# Mutating a minibinder against LptC

The target is LptC, the periplasmic protein of the lipopolysaccharide export ABC transporter, from a Poribacteria bacterium: MDAPEVEEALRRLLILSLIALHFIGCSNEKIRSPSESERKLNYQLWGFSAEHRRDGRLRWRVRGRKAVFLKDGRVKITDPLLVIFDMGEKAAVIKGEEGEVDQNREDVKITGEVEGISRKGRFYTQEVIWRDSQGKLFAPGEVKVVKGKSRVWGRKMISDPNMKFIELKEVKFNVRSEDEKHVEELPPTPED

The starting design is a 63-residue minibinder: EQVEVVVRVRPSDDDDRTVTVTIVIKDKNGNPIFIIRGQMRVESPDDIDRAAAILVKLVRQRQ

Backbone model:
Amino acid sequence: MDAPEVEEALRRLLILSLIALHFIGCSNEKIRSPSESERKLNYQLWGFSAEHRRDGRLRWRVRGRKAVFLKDGRVKITDPLLVIFDMGEKAAVIKGEEGEVDQNREDVKITGEVEGISRKGRFYTQEVIWRDSQGKLFAPGEVKVVKGKSRVWGRKMISDPNMKFIELKEVKFNVRSEDEKHVEELPPTPED
Amino acid sequence: EQVEVVVRVRPSDDDDRTVTVTIVIKDKNGNPIFIIRGQMRVESPDDIDRAAAILVKLVRQRQ
Repeated sequence: MDAPEVEEALRRLLILSLIALHFIGCSNEKIRSPSESERKLNYQLWGFSAEHRRDGRLRWRVRGRKAVFLKDGRVKITDPLLVIFDMGEKAAVIKGEEGEVDQNREDVKITGEVEGISRKGRFYTQEVIWRDSQGKLFAPGEVKVVKGKSRVWGRKMISDPNMKFIELKEVKFNVRSEDEKHVEELPPTPED
Repeated sequence: EQVEVVVRVRPSDDDDRTVTVTIVIKDKNGNPIFIIRGQMRVESPDDIDRAAAILVKLVRQRQ
């Protein structure tokens, strides 16, 4: 076994190594996913708005200061303002600290110091979910409901967007204000 | 359900480094079912096409 045979074997090995490196490099580059940080940060919009339409009717509109598009198809919104429509009319305006549009672009969750103003009342909670296919608002935790002269504290609110029919599964307190004359008014919808 | 995605990206009138984005998702009959609007920061005019391509990919992952 002299140097020429060893040298030839080394050349063959080096060639095979170079071929493997090319395939590995190409494959790694093509299938390499961006870092989680890059995917989240590279997909941001400011002055964000989105609207959902069904059967030619506007169902809801949300806007926010900033939105982040997640890889799984959710959209996270900072300082959300959600407007829900019923039969073409504004039924509710809901704001909070953070919002999320689900993967199917039908449902909207609002969290953090949530205030909702409907035609027939107001509610205050930490989390509310608009489920568009059901046409219902869901607040899974503690909620304060203000309707006419009544103020109700409870848990697990289910309501239509106008707050005509409200269910609280656990009522804690109910207080009625004397001679209240305040008329609930929906906040103006920002112009497009 | 969602059979067409239209993305429009154009320079902002107020800032050369900002683009206005509009995304429209349509059903099979051409009716809009979801509309997104917002602004995105870009470093050059060539970034406009890249921003549109990224947004299209994000929307397609839901289909």

The site centers on an exposed target strand running from Gln44 to Arg53. The binder's third strand pairs with it through backbone hydrogen bonds to target Trp46, Ser49, Glu51 and Arg53. Binder side chains also reach target Tyr43, Leu45, Phe48, Ala50 and Phe69, which offer hydrophobic surface, and the positively charged Arg105.

All structures and mutation effects here are computed rather than measured. Each candidate is made from, and compared with, the best design so far, called the parent.

## Q2R, F34H and I35Y

Binder Gln2, in a loop, hydrogen-bonds to target Arg105. On the pairing strand, Phe34 rests among target residues including His52, Trp60 and Val101, and Ile35 pairs with Glu51. Which way does predicted affinity move with these mutations?

Downward. Tyr35 keeps the pairing, but Arg2 loses its hold on the target. His34 hydrogen-bonds to target His52 while giving up Trp60 and Val101. Either loss could be responsible.

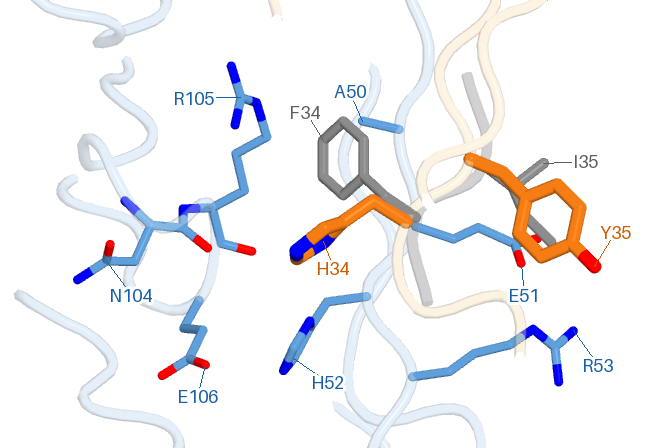
F34H and I35Y near target Glu51, His52, Arg53 and Arg105, with old side chains gray, new ones orange and target residues blue. Throughout, dashed lines are the polar contacts of just the one model drawn; only those that persist from model to model count as bonds in the text.

## F34N, R37K and L55F

Binder Phe34 lies against target His52, Trp60 and Val101, Arg37 pairs with Ser49, and Leu55, in the helix, makes no lasting contact. How would these mutations change modelled engagement?

They strengthen it, and this candidate becomes the parent. Asn34 hydrogen-bonds to target His52 and Arg105 and to the backbone of Glu51 and Arg105. Lys37 preserves the pairing, and Phe55 reaches target Leu45 and Phe69. The polar network and the added hydrophobic contact are both plausible contributors.

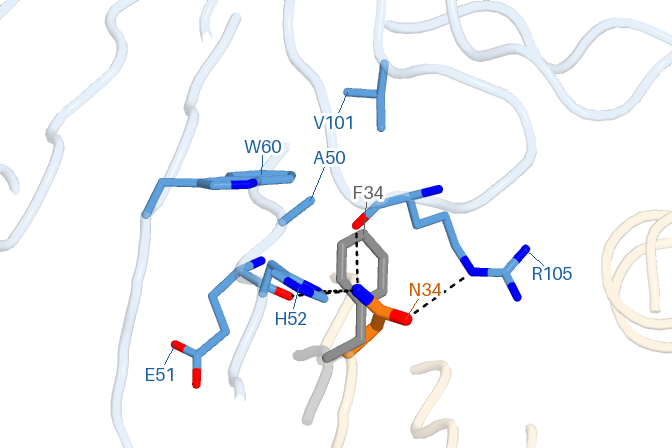
F34N beside target Glu51, His52, Trp60 and Arg105.

## M40Q, R50K and I54V

Binder Met40, on the pairing strand, touches target Leu45. From the helix, Arg50 meets target Leu41, and Ile54 meets Leu41 and Tyr43. Were the binder to carry these mutations, how would it fare?

Likely on par with the parent, which stays. Lys50 and Val54 largely let go, while Gln40 hydrogen-bonds to the target backbone at Asn42 and Gln44. Gains and losses may cancel.

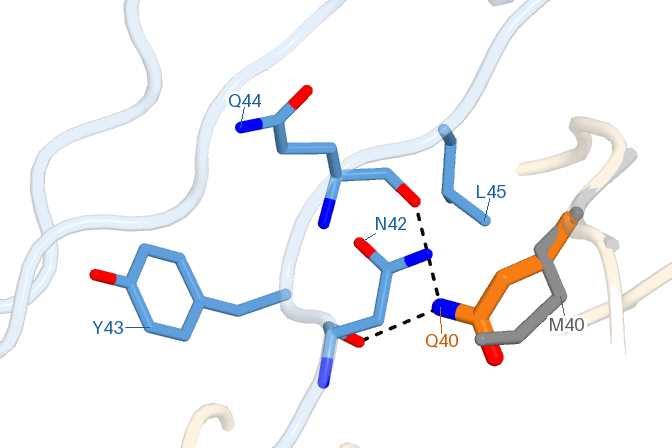
M40Q near target Asn42, Gln44 and Leu45.

## I25P and I54F

Binder Ile25, on the second strand, leans on target Arg105, and Ile54 on Leu41 and Tyr43. What affinity change is expected?

A decrease. Phe54 contacts target Tyr43 and Phe69, but Pro25 leaves Arg105 and binder Leu58 leaves Tyr43. Proline may distort its strand, or the bulky ring may displace the helix.

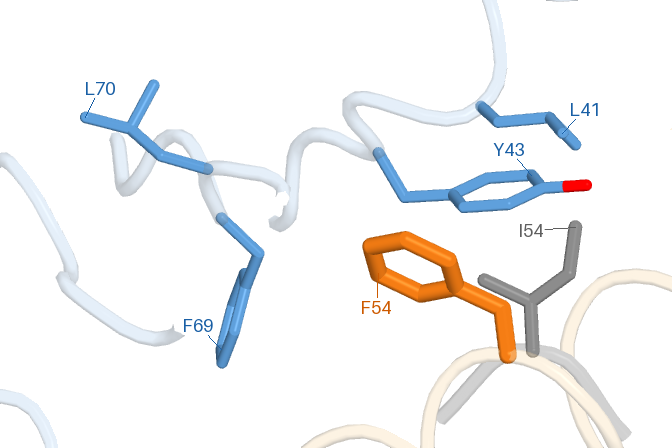
I54F near target Leu41, Tyr43 and Phe69.

## I36A, R50L and R62Q

Binder Ile36, on the pairing strand, touches target Phe48 and Ala50, and Arg50 touches Leu41. Arg62, near the binder's end, meets target Gln103 and the like-charged Arg105. Do these mutations strengthen predicted binding?

No, it stays about the same, and the parent is kept. Ala36 retains both partners, while Leu50 moves to target Glu38 and Gln62 to Gly73. Relief from charge repulsion may offset the loss of some hydrogen bonds from binder Asn34.

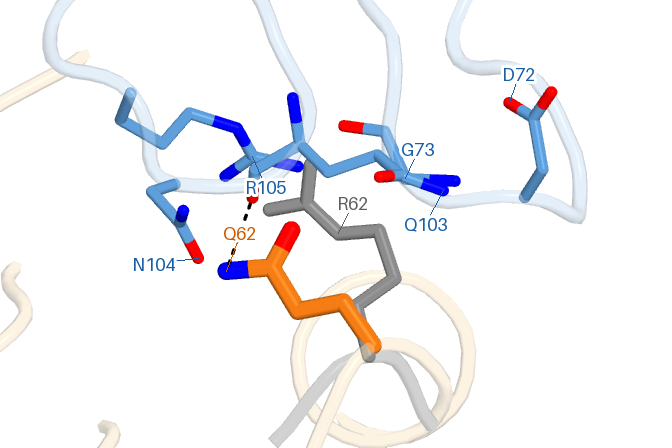
R62Q near target Gly73, Gln103 and Arg105.

## I36T, Q39E and L58A

Binder Ile36 contacts target Phe48 and Ala50, Gln39 pairs with Trp46, and the helix residue Leu58 rests on Tyr43. Is this candidate predicted to be a poorer binder than the parent?

Yes, a poorer one. All three positions keep their partners, so their contacts do not explain it. Threonine's hydroxyl may sit badly on a hydrophobic surface, and binder Asn34 also loses hydrogen bonds.

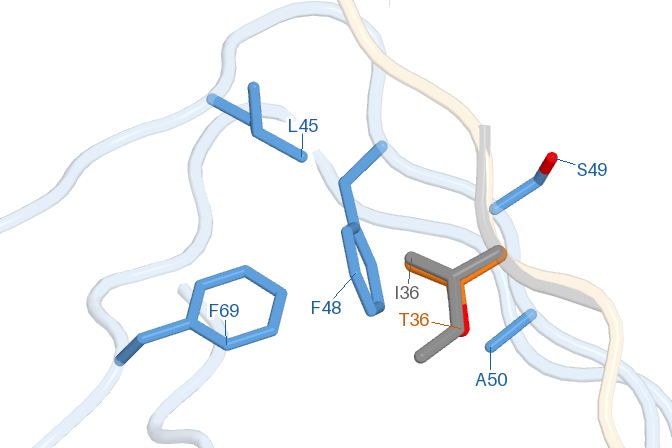
I36T near target Phe48, Ala50 and Phe69.

## I35P and Q39R

Binder Ile35 and Gln39 make backbone hydrogen bonds with target Glu51 and Trp46, respectively. In which direction does predicted affinity go?

Sharply downward, and the binder can no longer be placed reliably on the target. Proline lacks the backbone NH that strand pairing uses, making it the likelier cause, though Q39R is not tested alone.

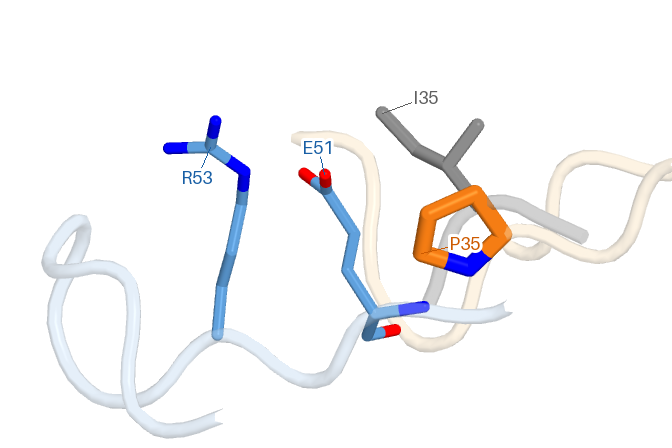
I35P near target Glu51 and Arg53, with the candidate laid onto the parent's pose.

## P32V and I35R

Binder Pro32, in the loop before the pairing strand, grazes target Arg53, and Ile35 pairs with Glu51. What would these mutations do to modelled engagement?

They leave it essentially unchanged, so the parent stands. Val32 settles against target Arg53. Arg35 keeps the pairing and adds a salt bridge to Glu51, but repulsion from nearby Arg53 may cancel the benefit.

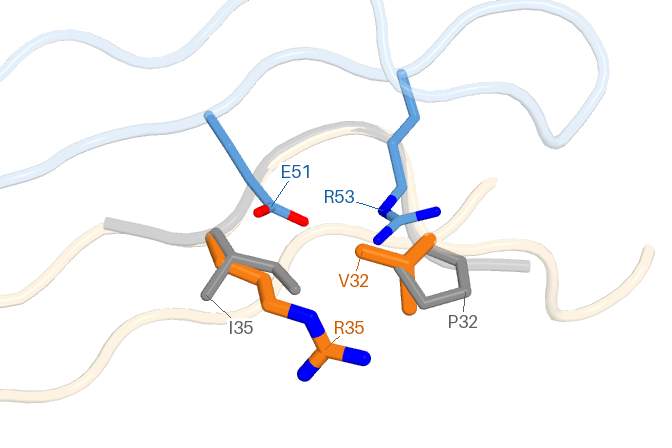
I35R and P32V beside target Glu51 and Arg53.

## P32I and L58I

Binder Pro32 only brushes target Arg53, while Leu58 lies against Tyr43. With isoleucine at both positions, how would the binder fare?

It is predicted to match the parent, and is not adopted. Ile32 contacts target Arg53, and Ile58 touches Phe69 as well as Tyr43. These extra contacts apparently add little.

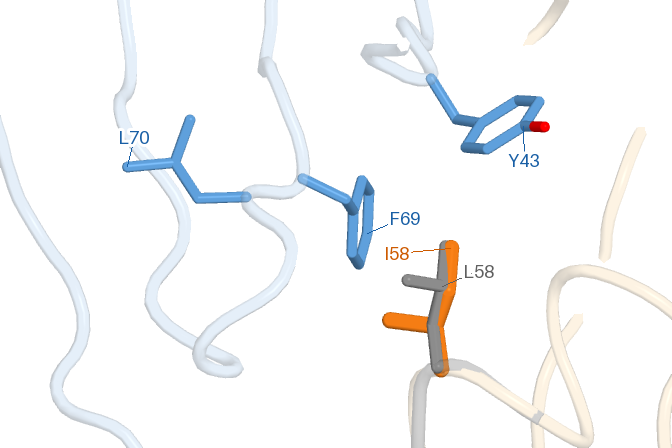
L58I near target Tyr43 and Phe69.

## N34S and V42I

Binder Asn34 hydrogen-bonds with target Glu51, His52 and Arg105, whereas Val42, in a loop, has no regular partner. What is the expected affinity change?

None to speak of, and the parent remains. Ile42 stays clear of the target, and Ser34 only skims asparagine's partners. This suggests that those hydrogen bonds matter less than their appearance implies.

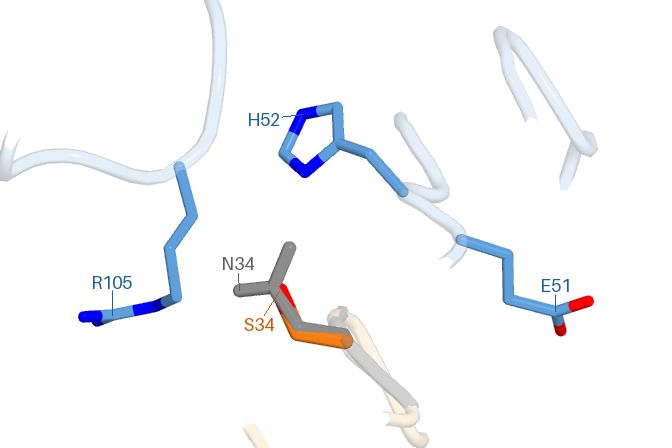
N34S beside target Glu51, His52 and Arg105.

## V21L and F55M

Binder Val21, on the second strand, and Phe55 both touch target Leu45, and Phe55 also meets Phe69. Do these mutations strengthen predicted binding?

No, it gets weaker. Met55 keeps both partners, but Leu21 hardly reaches target Leu45, and binder Ile36 loses target Phe48. Flexible methionine may fill this patch less well than a ring, or leucine may disturb the fit.

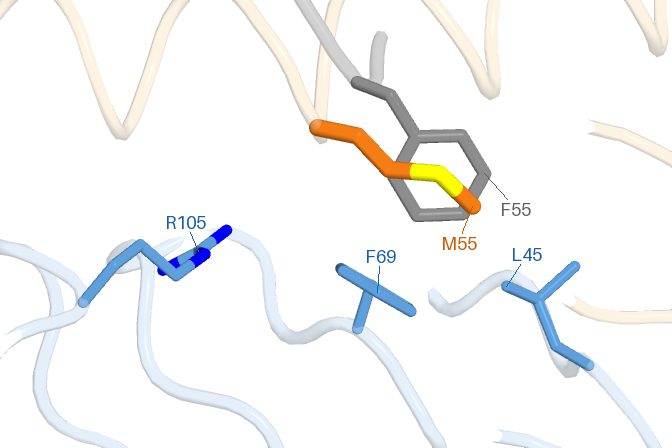
F55M near target Leu45 and Phe69.

## I36L, L58I and V59P

Binder Ile36 touches target Phe48 and Ala50, Leu58 touches Tyr43, and Val59, late in the helix, grazes Arg105. Is this candidate expected to bind more poorly than the parent?

No, about equally, and the parent is retained. Leu36 and Ile58 both reach target Phe69, though Ile58 leaves Tyr43. The backbone of Pro59 hydrogen-bonds to target Arg105. Proline is perhaps tolerated because the helix is ending anyway.

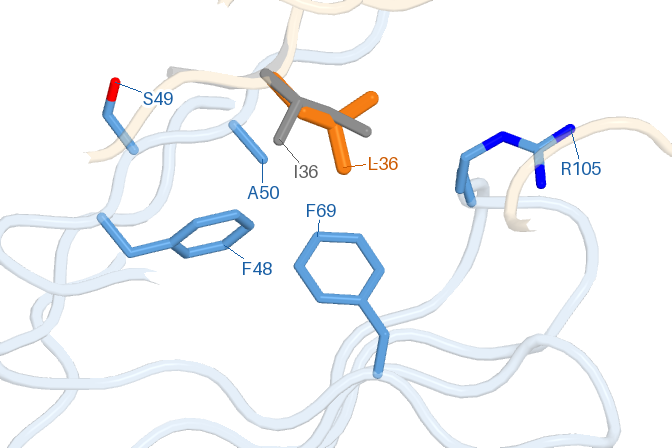
I36L near target Phe48, Ala50 and Phe69.

## I36F and I54G

Binder Ile36 sits against target Phe48 and Ala50, and Ile54 against Leu41 and Tyr43. Which way does predicted affinity move?

Upward, making this the new parent. Phe36 spans target Phe48, Ala50, Phe69 and Arg105. Gly54 scarcely contacts Tyr43, but binder Phe55 now reaches that ring, and binder Ile23 meets target Phe69. Phe36 probably fills the hydrophobic surface better, and glycine may let the helix settle, but neither mutation is tested alone.

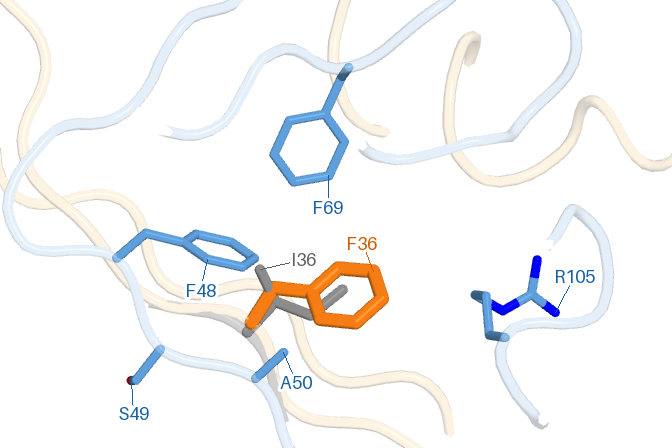
I36F near target Phe48, Ala50, Phe69 and Arg105.

## I35T and R62K

Binder Ile35 meets target Glu51 through both backbone and side chain, and Arg62 lies near the like-charged Arg105. How would these mutations alter modelled engagement?

They leave it about where it was, so the parent stays. Thr35 loses the side-chain contact but keeps the pairing, which appears to be what counts. Lys62 still holds a positive charge near target Arg105.

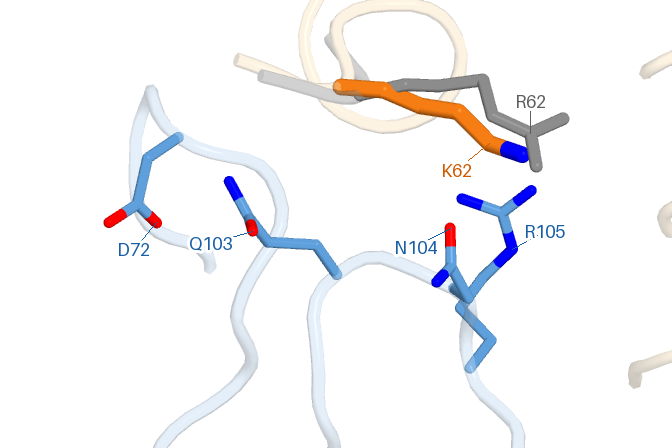
R62K near target Gln103 and Arg105.

## F55A and Q63R

Binder Phe55 covers target Tyr43, Leu45 and Phe69, while the terminal Gln63 has no persistent contact. How would a binder with these mutations fare?

Likely worse than the parent. Ala55 only brushes target Tyr43, and binder Ile23 loses target Phe69. Since Arg63 also stays off the target, the missing ring is the probable cause.

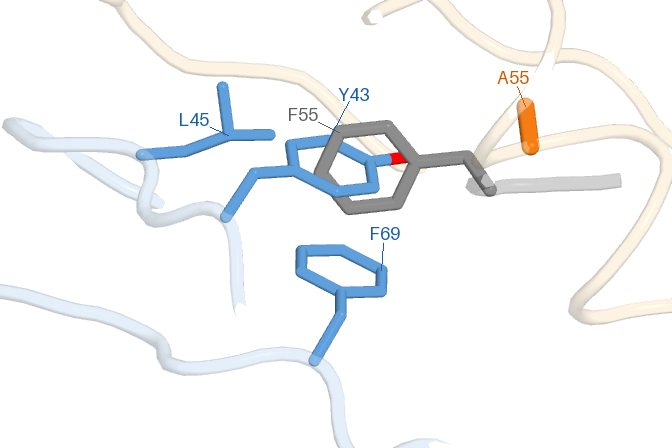
F55A beside target Tyr43, Leu45 and Phe69.

## P32V and R62K

Binder Pro32 lightly touches target Arg53, and Arg62 sits close to Arg105. What change in affinity is expected?

No appreciable one, and the parent is kept. Val32 rests against target Arg53, and Lys62 drifts off the target. Both positions seem peripheral.

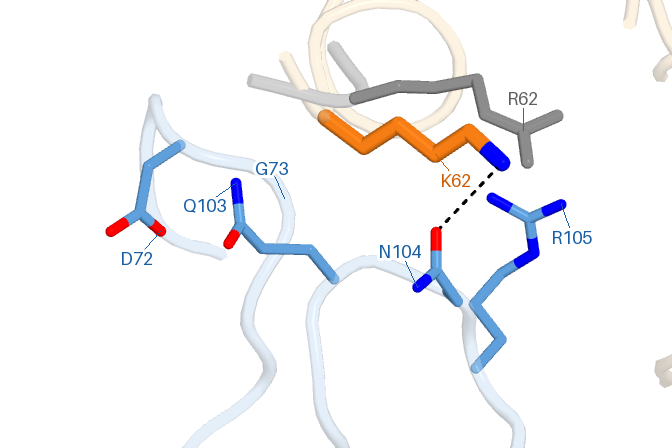
R62K near target Gln103 and Arg105.

## The best design

The best design carries F34N, R37K, L55F, I36F and I54G. It is predicted to bind far better than the start, with a confidently modelled interface: EQVEVVVRVRPSDDDDRTVTVTIVIKDKNGNPINIFKGQMRVESPDDIDRAAAGFVKLVRQRQ

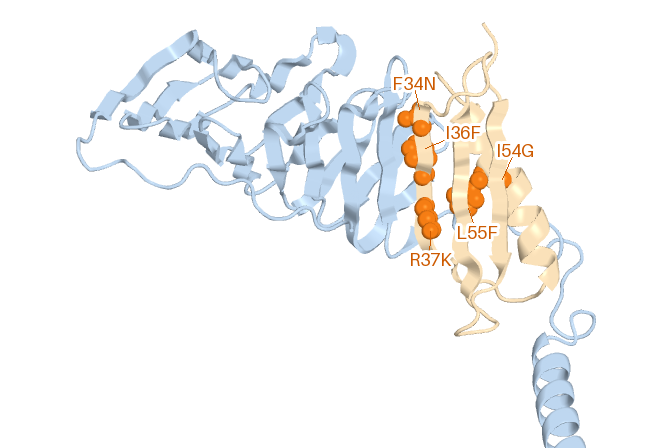
The final complex, with the target pale blue, the binder pale orange and side chains that differ from the start as orange spheres.

## What this target wants

The predictions favor an unbroken binder strand whose backbone at positions 33, 35, 37 and 39 pairs with target Arg53, Glu51, Ser49 and Trp46. Side-chain identity looks secondary at 35, where isoleucine, arginine and threonine all serve.

They also favor large aromatic side chains at binder positions 36 and 55. Phe36 covers target Phe48 and Ala50, Phe55 covers Tyr43 and Leu45, and both meet Phe69, with support from the binder's hydrophobic Val21, Ile23 and Leu58. A small polar residue, asparagine or serine, suits binder position 34 beside target His52 and Arg105. Position 54 needs no bulk, and 32 and 62 are permissive.

They argue most strongly against proline within the pairing strand, and also against replacing the ring at 55 with alanine or methionine. Proline at 25, threonine at 36 and phenylalanine at 54 merit caution too, although each appears only alongside other mutations.